The target is the bacterial ethanolamine utilization protein EutN.

Target sequence: MIKATVLGPVWATKRLDGFPSGALLEVQRDETAERYVALDHLGSGPGDHVLVALGSAVAHHLPGSTPADALIIGVIDPPAPSATPNPQ

Starting minibinder: GLVIEEELPVLFPDEDGLVIVPRMVRKNPSAELLRLRRRLRRLLRIAARDLDNAAALAEFSRTMGEAKRIYRERGEPDGVRIYFREATEEERRQ

Backbone model:
């Protein structure tokens, strides 16, 4: 499982309206800058930080014609800013 | 309308201290949505014990898709979300 940033939707031919069962998004892994095509059921958008499941086993459990090898599990919020107070 | 936000006490152990706290937000949940919530919590608990459990992760994703579909049909496409929060430095030392 990795952290990534959503770059935007993936268009093979044309934009699909209303992605009723999911969307294909391009994501960039935070640490390596590697890019993946991920299935998103959550409504993620460009600039969102996301938790992504990778691997051939993940692809095996996607719908058979899905051109994705990754799965968006959830959106990651930034840490709370006051959770680590400085000693004054 | 009623908006419920809760943190699910699910930790994903990761190398070098990446710990994820899932948060779920729901607007005006029906009985069906509450049943899906229980299933989502169970699937997150399974995945927390084994992050290589692709079947549980895929079922979690499909179950979220079902919940999103229900809210979309109600005209509330943002009515259900799960957010993950990274642990703070203090929490990682625990």

All structures and binding outcomes here are computed predictions, untested by experiment.

## Step 1: Gly65 and Ile82

The binder takes glutamate in place of Gly65, which grazes target His41, and glutamine in place of Ile82, which grazes target Gly74 and Val75. The predicted effect on binding is strongly unfavorable, and the starting design stays. No reliable complex emerges, so contacts cannot show which mutation is responsible.

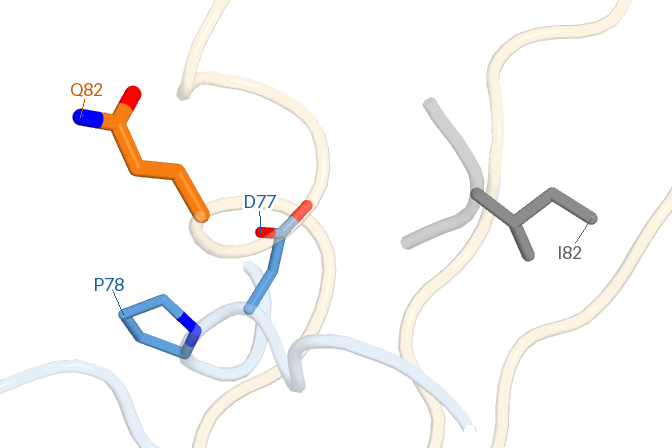
Glutamine in place of Ile82, overlaid on the earlier pose near target Asp77 and Pro78, with the old side chain gray, the new one orange and target residues blue. Only one of the repeated predictions is pictured each time, with dashes for its possible hydrogen bonds; the text counts only contacts that most of the models share.

## Step 2: Ile20 and Val80

Leucine goes in place of Ile20, which rests on target Leu51, and phenylalanine in place of Val80, which has no lasting target contact. With both, binding is likely to be better, and this becomes the best design so far. Leu20 still meets Leu51, now joined by binder Phe12, while Phe80 stays off the target and binder Glu86 loses its salt bridge to target Lys3. Fuller nonpolar cover of Leu51 may explain the pair's gain.

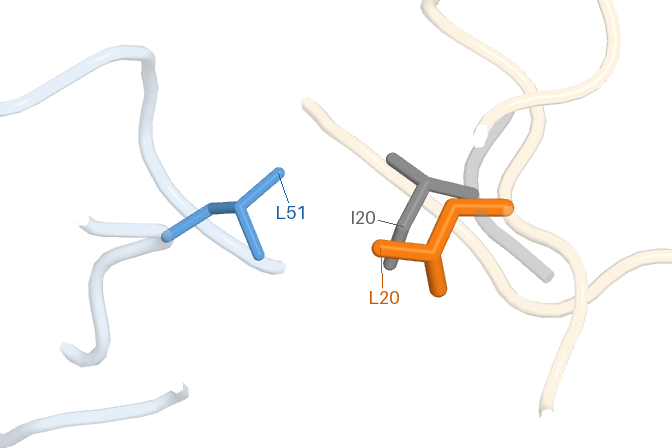
Leucine in place of Ile20, beside target Leu51.

## Step 3: Met64 and Tyr83

Phenylalanine in place of Met64 and tryptophan in place of Tyr83 enlarge residues lying against target Leu42 and Val75, respectively. The variant is predicted to bind worse. Phe64 keeps Leu42, but Trp83 moves to target Asp77 and the binder shifts. Among the losses is binder Arg23's salt bridge to Asp77, suggesting that the added bulk fits poorly.

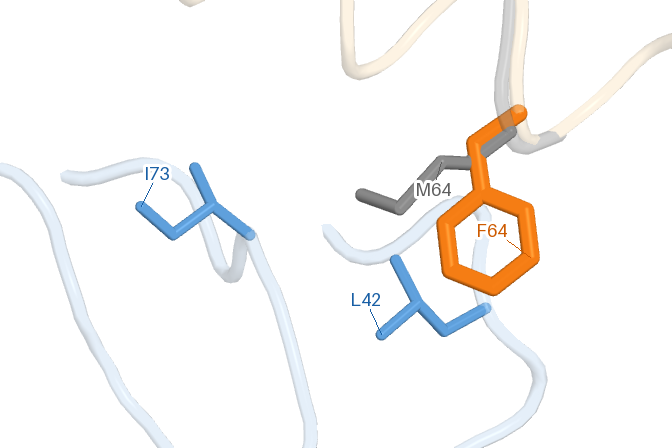
Phenylalanine in place of Met64, with target Leu42 and Ile73.

## Step 4: Leu18

Threonine goes in place of Leu18, a strand residue that only brushes target Lys3. The prediction: no real difference. Thr18 hydrogen-bonds to Lys3, perhaps merely replacing bonds to water, and the mutation is set aside.

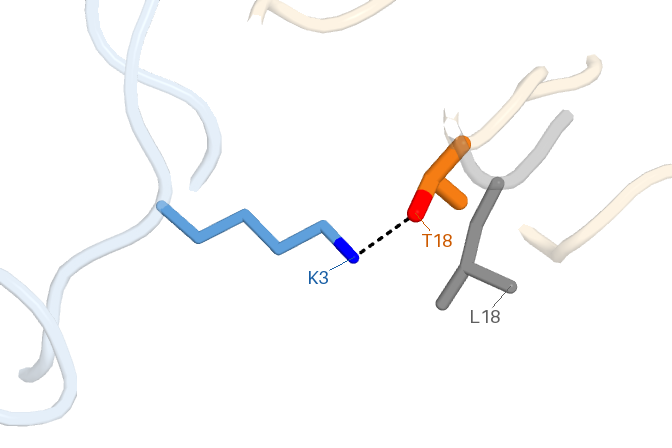
Threonine in place of Leu18, beside target Lys3.

## Step 5: Ala58

On the binder's second helix, isoleucine goes in place of Ala58, which sits against target His61. The computed effect on binding is unfavorable. Ile58 also reaches target Leu62, but binder Ser61 loses its backbone hydrogen bond to target His41. A larger side chain may disturb how the helix sits.

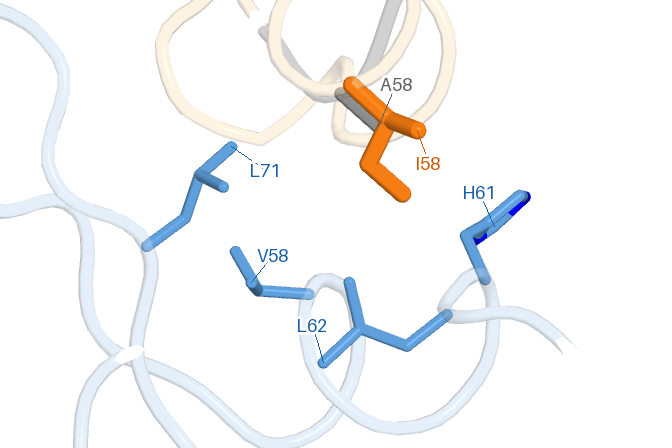
Isoleucine in place of Ala58, among target Val58, His61, Leu62 and Leu71.

## Step 6: Ala55 and Phe60

Glycine goes in place of Ala55, which lacks a steady target contact, and serine in place of Phe60, which leans on target Ile73. Binding is likely to be comparable, and neither is kept. Gly55 skims target His61, Ser60 lets go of Ile73, and hydrogen bonds to target His41 and Val75 disappear. The contacts do not explain why this costs so little.

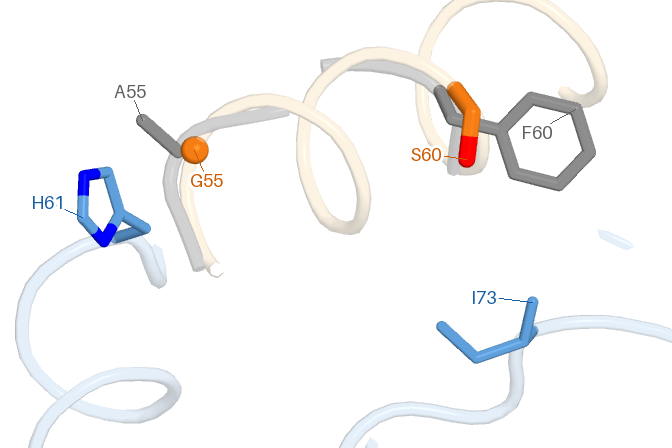
Serine in place of Phe60 and glycine in place of Ala55, with target His61 and Ile73.

## Step 7: Arg23 and Leu57

Glutamate goes in place of Arg23, the salt-bridge partner of target Asp77, and alanine in place of Leu57, which touches target Met1 and Ala53. The variant is predicted to bind far worse, with no dependable pose. Charge repulsion and lost nonpolar contact are both plausible causes.

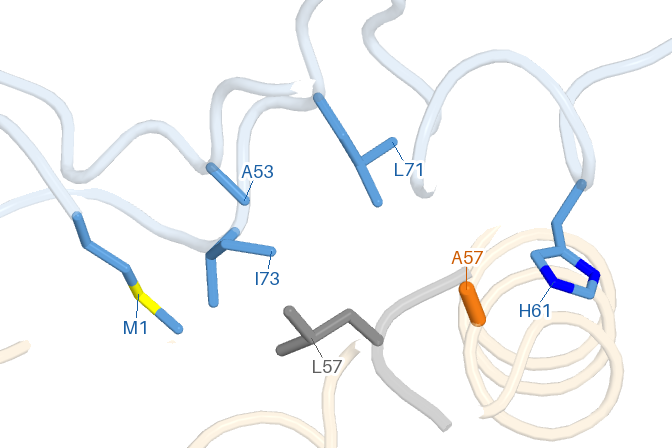
Alanine in place of Leu57, overlaid on the earlier pose with target Met1, Ala53, His61, Leu71 and Ile73.

## Step 8: Ala58

Histidine goes in place of Ala58, next to target His61. The prediction: weaker binding. His58 hydrogen-bonds to the His61 backbone and reaches target Leu62 and Pro63. Both larger residues add contacts yet fare worse, so this position probably prefers a small side chain.

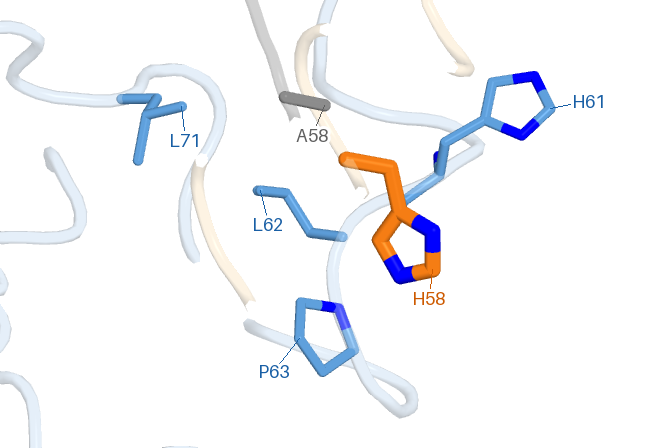
Histidine in place of Ala58, with target His61, Leu62, Pro63 and Leu71.

## Step 9: Phe12 and Ser61

Isoleucine goes in place of Phe12, which covers target Met1 and Leu51, and alanine in place of Ser61, which hydrogen-bonds to target His41 and touches Leu71. The modelled effect is unfavorable. Ile12 reaches only Met1, and Ala61 loses the side-chain bond to His41 while keeping the backbone one. Either loss could matter.

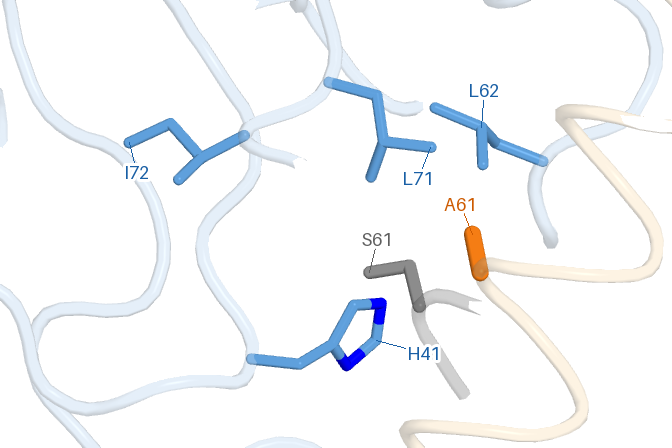
Alanine in place of Ser61, with target His41, Leu62, Leu71 and Ile72.

## Step 10: Glu15

Arginine goes in place of Glu15, a loop residue with a backbone hydrogen bond to target Met1, a contact with Ile2 and a salt bridge to Arg29. Binding is likely to be poorer. Arg15 holds none of these, possibly because Arg29 repels it.

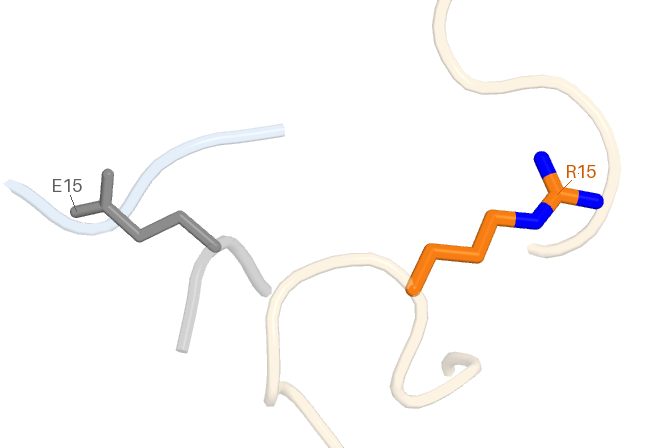
Arginine in place of Glu15, with the earlier binder overlaid on the new pose.

## Step 11: Ala47

On the first helix, leucine goes in place of Ala47, which makes no lasting target contact. The variant is predicted to bind better and becomes the best design so far. Leu47 has no steady target partner either, so the contacts leave the gain unexplained.

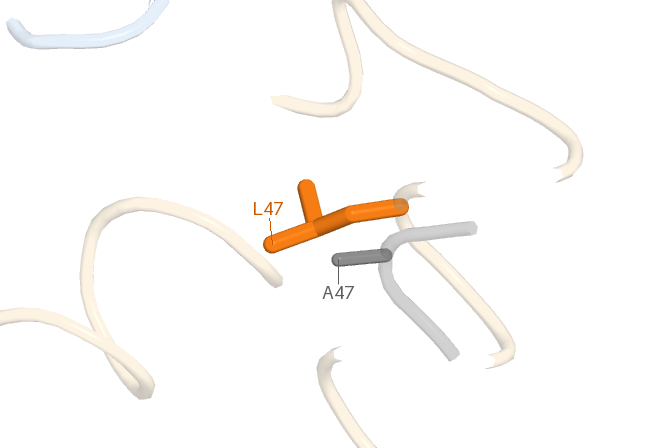
Leucine in place of Ala47, with no target residue near enough to draw.

## Step 12: Ile82

Leucine goes in place of Ile82, which now lies against target Gly74 and pairs backbones with Val75. The prediction: worse binding. Leu82 keeps the backbone bond but loses Gly74. Isoleucine branches closer to the backbone, which tends to suit strands and may fit better here.

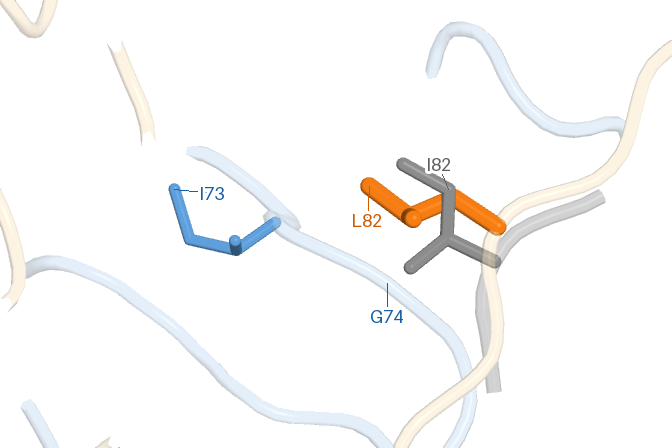
Leucine in place of Ile82, beside target Ile73 and Gly74.

## Step 13: Ala54

Glycine goes in place of Ala54, which rests on target Ala57. The computed effect is neutral, and alanine stays. Gly54 only skims target Ala57 and His61, suggesting that the methyl group contributes little.

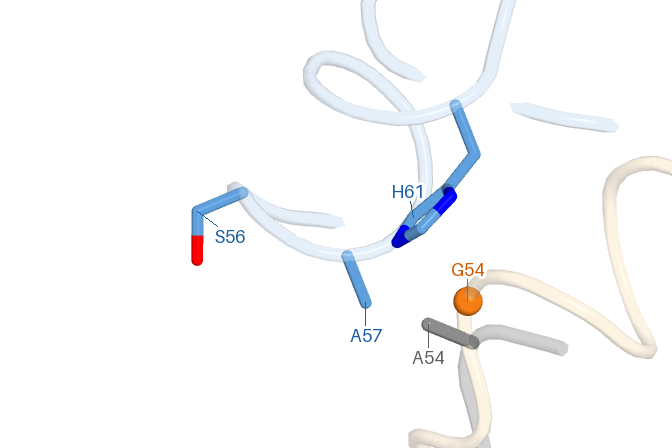
Glycine in place of Ala54, with target Ser56, Ala57 and His61.

## Step 14: Gly65

Alanine goes in place of Gly65, which brushes target His41. Binding is likely to be similar, so glycine stays. Ala65 touches His41 just as lightly, apparently adding little useful surface.

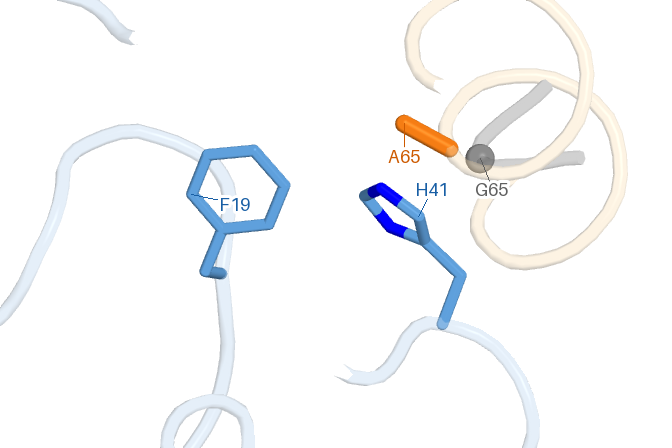
Alanine in place of Gly65, near target Phe19 and His41.

## Step 15: Leu44 and Ile82

Arginine goes in place of both Leu44, which grazes target Ile73, and Ile82, which meets target Gly74 and Val75. The variant is predicted to bind far worse and finds no reliable pose. Long, charged side chains probably suit this nonpolar stretch badly, though their effects cannot be separated.

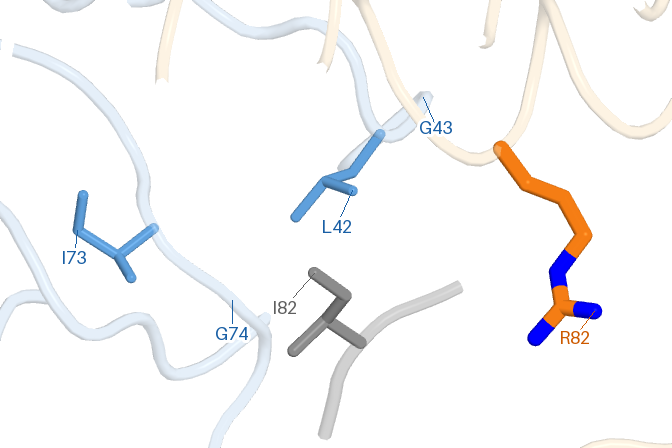
Arginine in place of Ile82, overlaid on the earlier pose with target Leu42, Gly43, Ile73 and Gly74.

## Step 16: Leu20

Isoleucine in place of Leu20 restores the starting residue opposite target Leu51. The prediction: poorer binding. Ile20 loses steady contact with the target, and binder Ile82 slips off target Gly74. This isolates one mutation from step 2 and suggests that leucine's shape matters here.

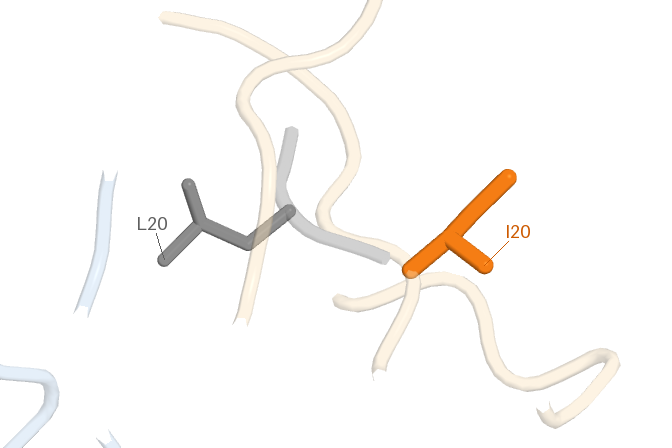
Isoleucine in place of Leu20, with the earlier binder overlaid on the new pose.

## Step 17: Lys68

Alanine goes in place of Lys68, which now lies against target His41. The predicted effect is favorable, making this the best design so far. Ala68 keeps that contact, so the reason is unclear. Removing a flexible, charged side chain may lower the cost of forming the interface.

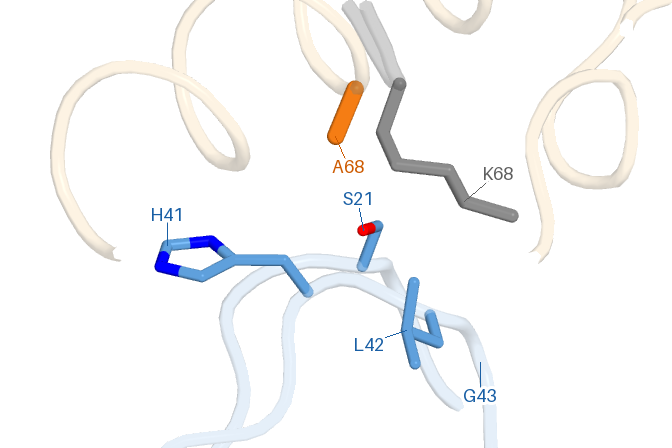
Alanine in place of Lys68, with target Ser21, His41, Leu42 and Gly43.

## Step 18: Asp14 and Leu18

Leucine goes in place of Asp14, which forms a salt bridge with target Lys3, and threonine in place of Leu18, which brushes the same lysine. Binding is likely to be better, and both are carried forward.

Leu14 lies against target Lys3 and Leu51, Thr18 hydrogen-bonds to Lys3, and binder Leu47 reaches target Met1. Binder Phe12, Glu15 and Ala58 lose contacts with target Leu51, Arg29 and His61, respectively. Since Thr18 alone is neutral in step 4, the gain probably comes from Leu14's nonpolar contacts or from the combination.

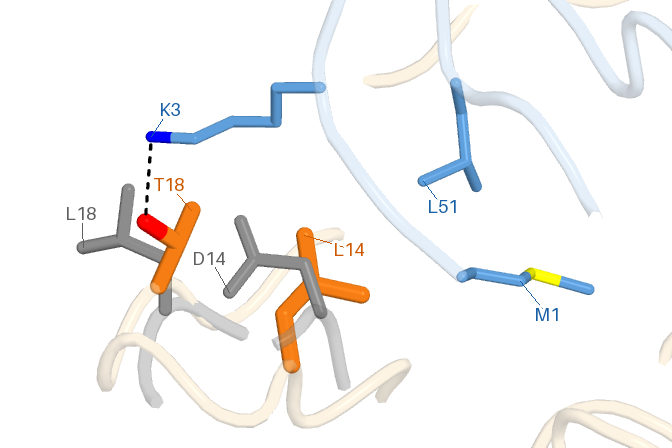
Leucine in place of Asp14 and threonine in place of Leu18, with target Met1, Lys3 and Leu51.

## Step 19: Gly65 and Tyr83

Lysine goes in place of both Gly65, which skims target Ser21 and His41, and Tyr83, which rests on target Val75. The variant is predicted to bind about the same and is not kept. Lys65 settles against His41, while Lys83 only grazes the target. Binder Phe12 regains target Leu51 and binder Arg81 loses target Leu42, so gains and losses may cancel.

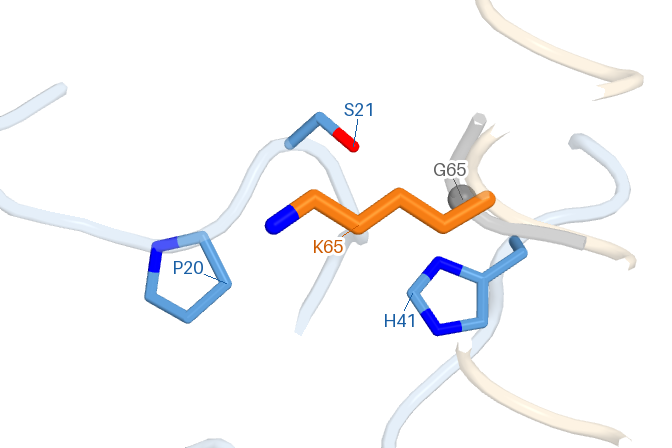
Lysine in place of Gly65, with target Pro20, Ser21 and His41.

## What EutN wants from a binder

The best design overall comes from step 18 and is predicted to bind far better than the start. It carries Leu14, Thr18, Leu20, Leu47, Ala68 and Phe80.

Final sequence: GLVIEEELPVLFPLEDGTVLVPRMVRKNPSAELLRLRRRLRRLLRILARDLDNAAALAEFSRTMGEAARIYRERGEPDGFRIYFREATEEERRQ

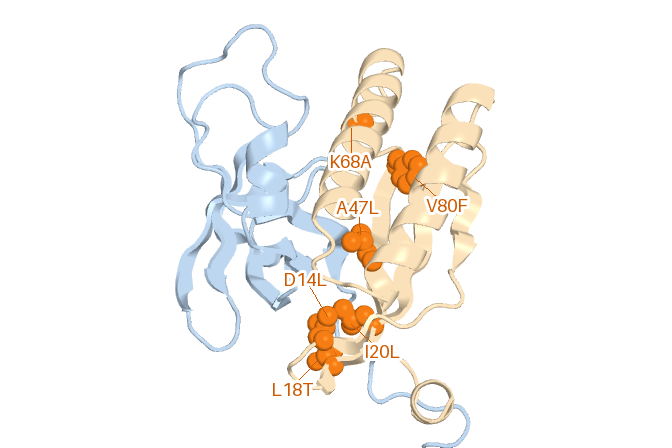
The final complex, with the target pale blue, the binder pale orange and side chains that differ from the start as orange spheres.

The predictions favor a binder strand that pairs backbones with target Val75 and Asp77 through Ile82 and Phe84, with the phenylalanine against target Leu51, Ile73, Gly74 and Ile76. They also favor nonpolar cover of target Leu51, from binder Leu14 and Leu20, and of target Met1, from binder Phe12 and Leu47. On the second helix, they prefer small residues at 58 and 68, while Leu57 meets target Ala53 and Met64 meets target Leu42.

The modelled polar links include binder Arg23 to target Asp77, binder Ser61 to target His41, and binder Asp16 and Thr18 to target Lys3, though none is shown to be essential alone. Binder positions 54 and 65 appear more forgiving.

The predictions argue against replacing Ile82, enlarging Ala58, or placing isoleucine at 20 or arginine at 15. They also disfavor added bulk at 64 and 83 together, and a reversed charge at 23 combined with a shortened side chain at 57.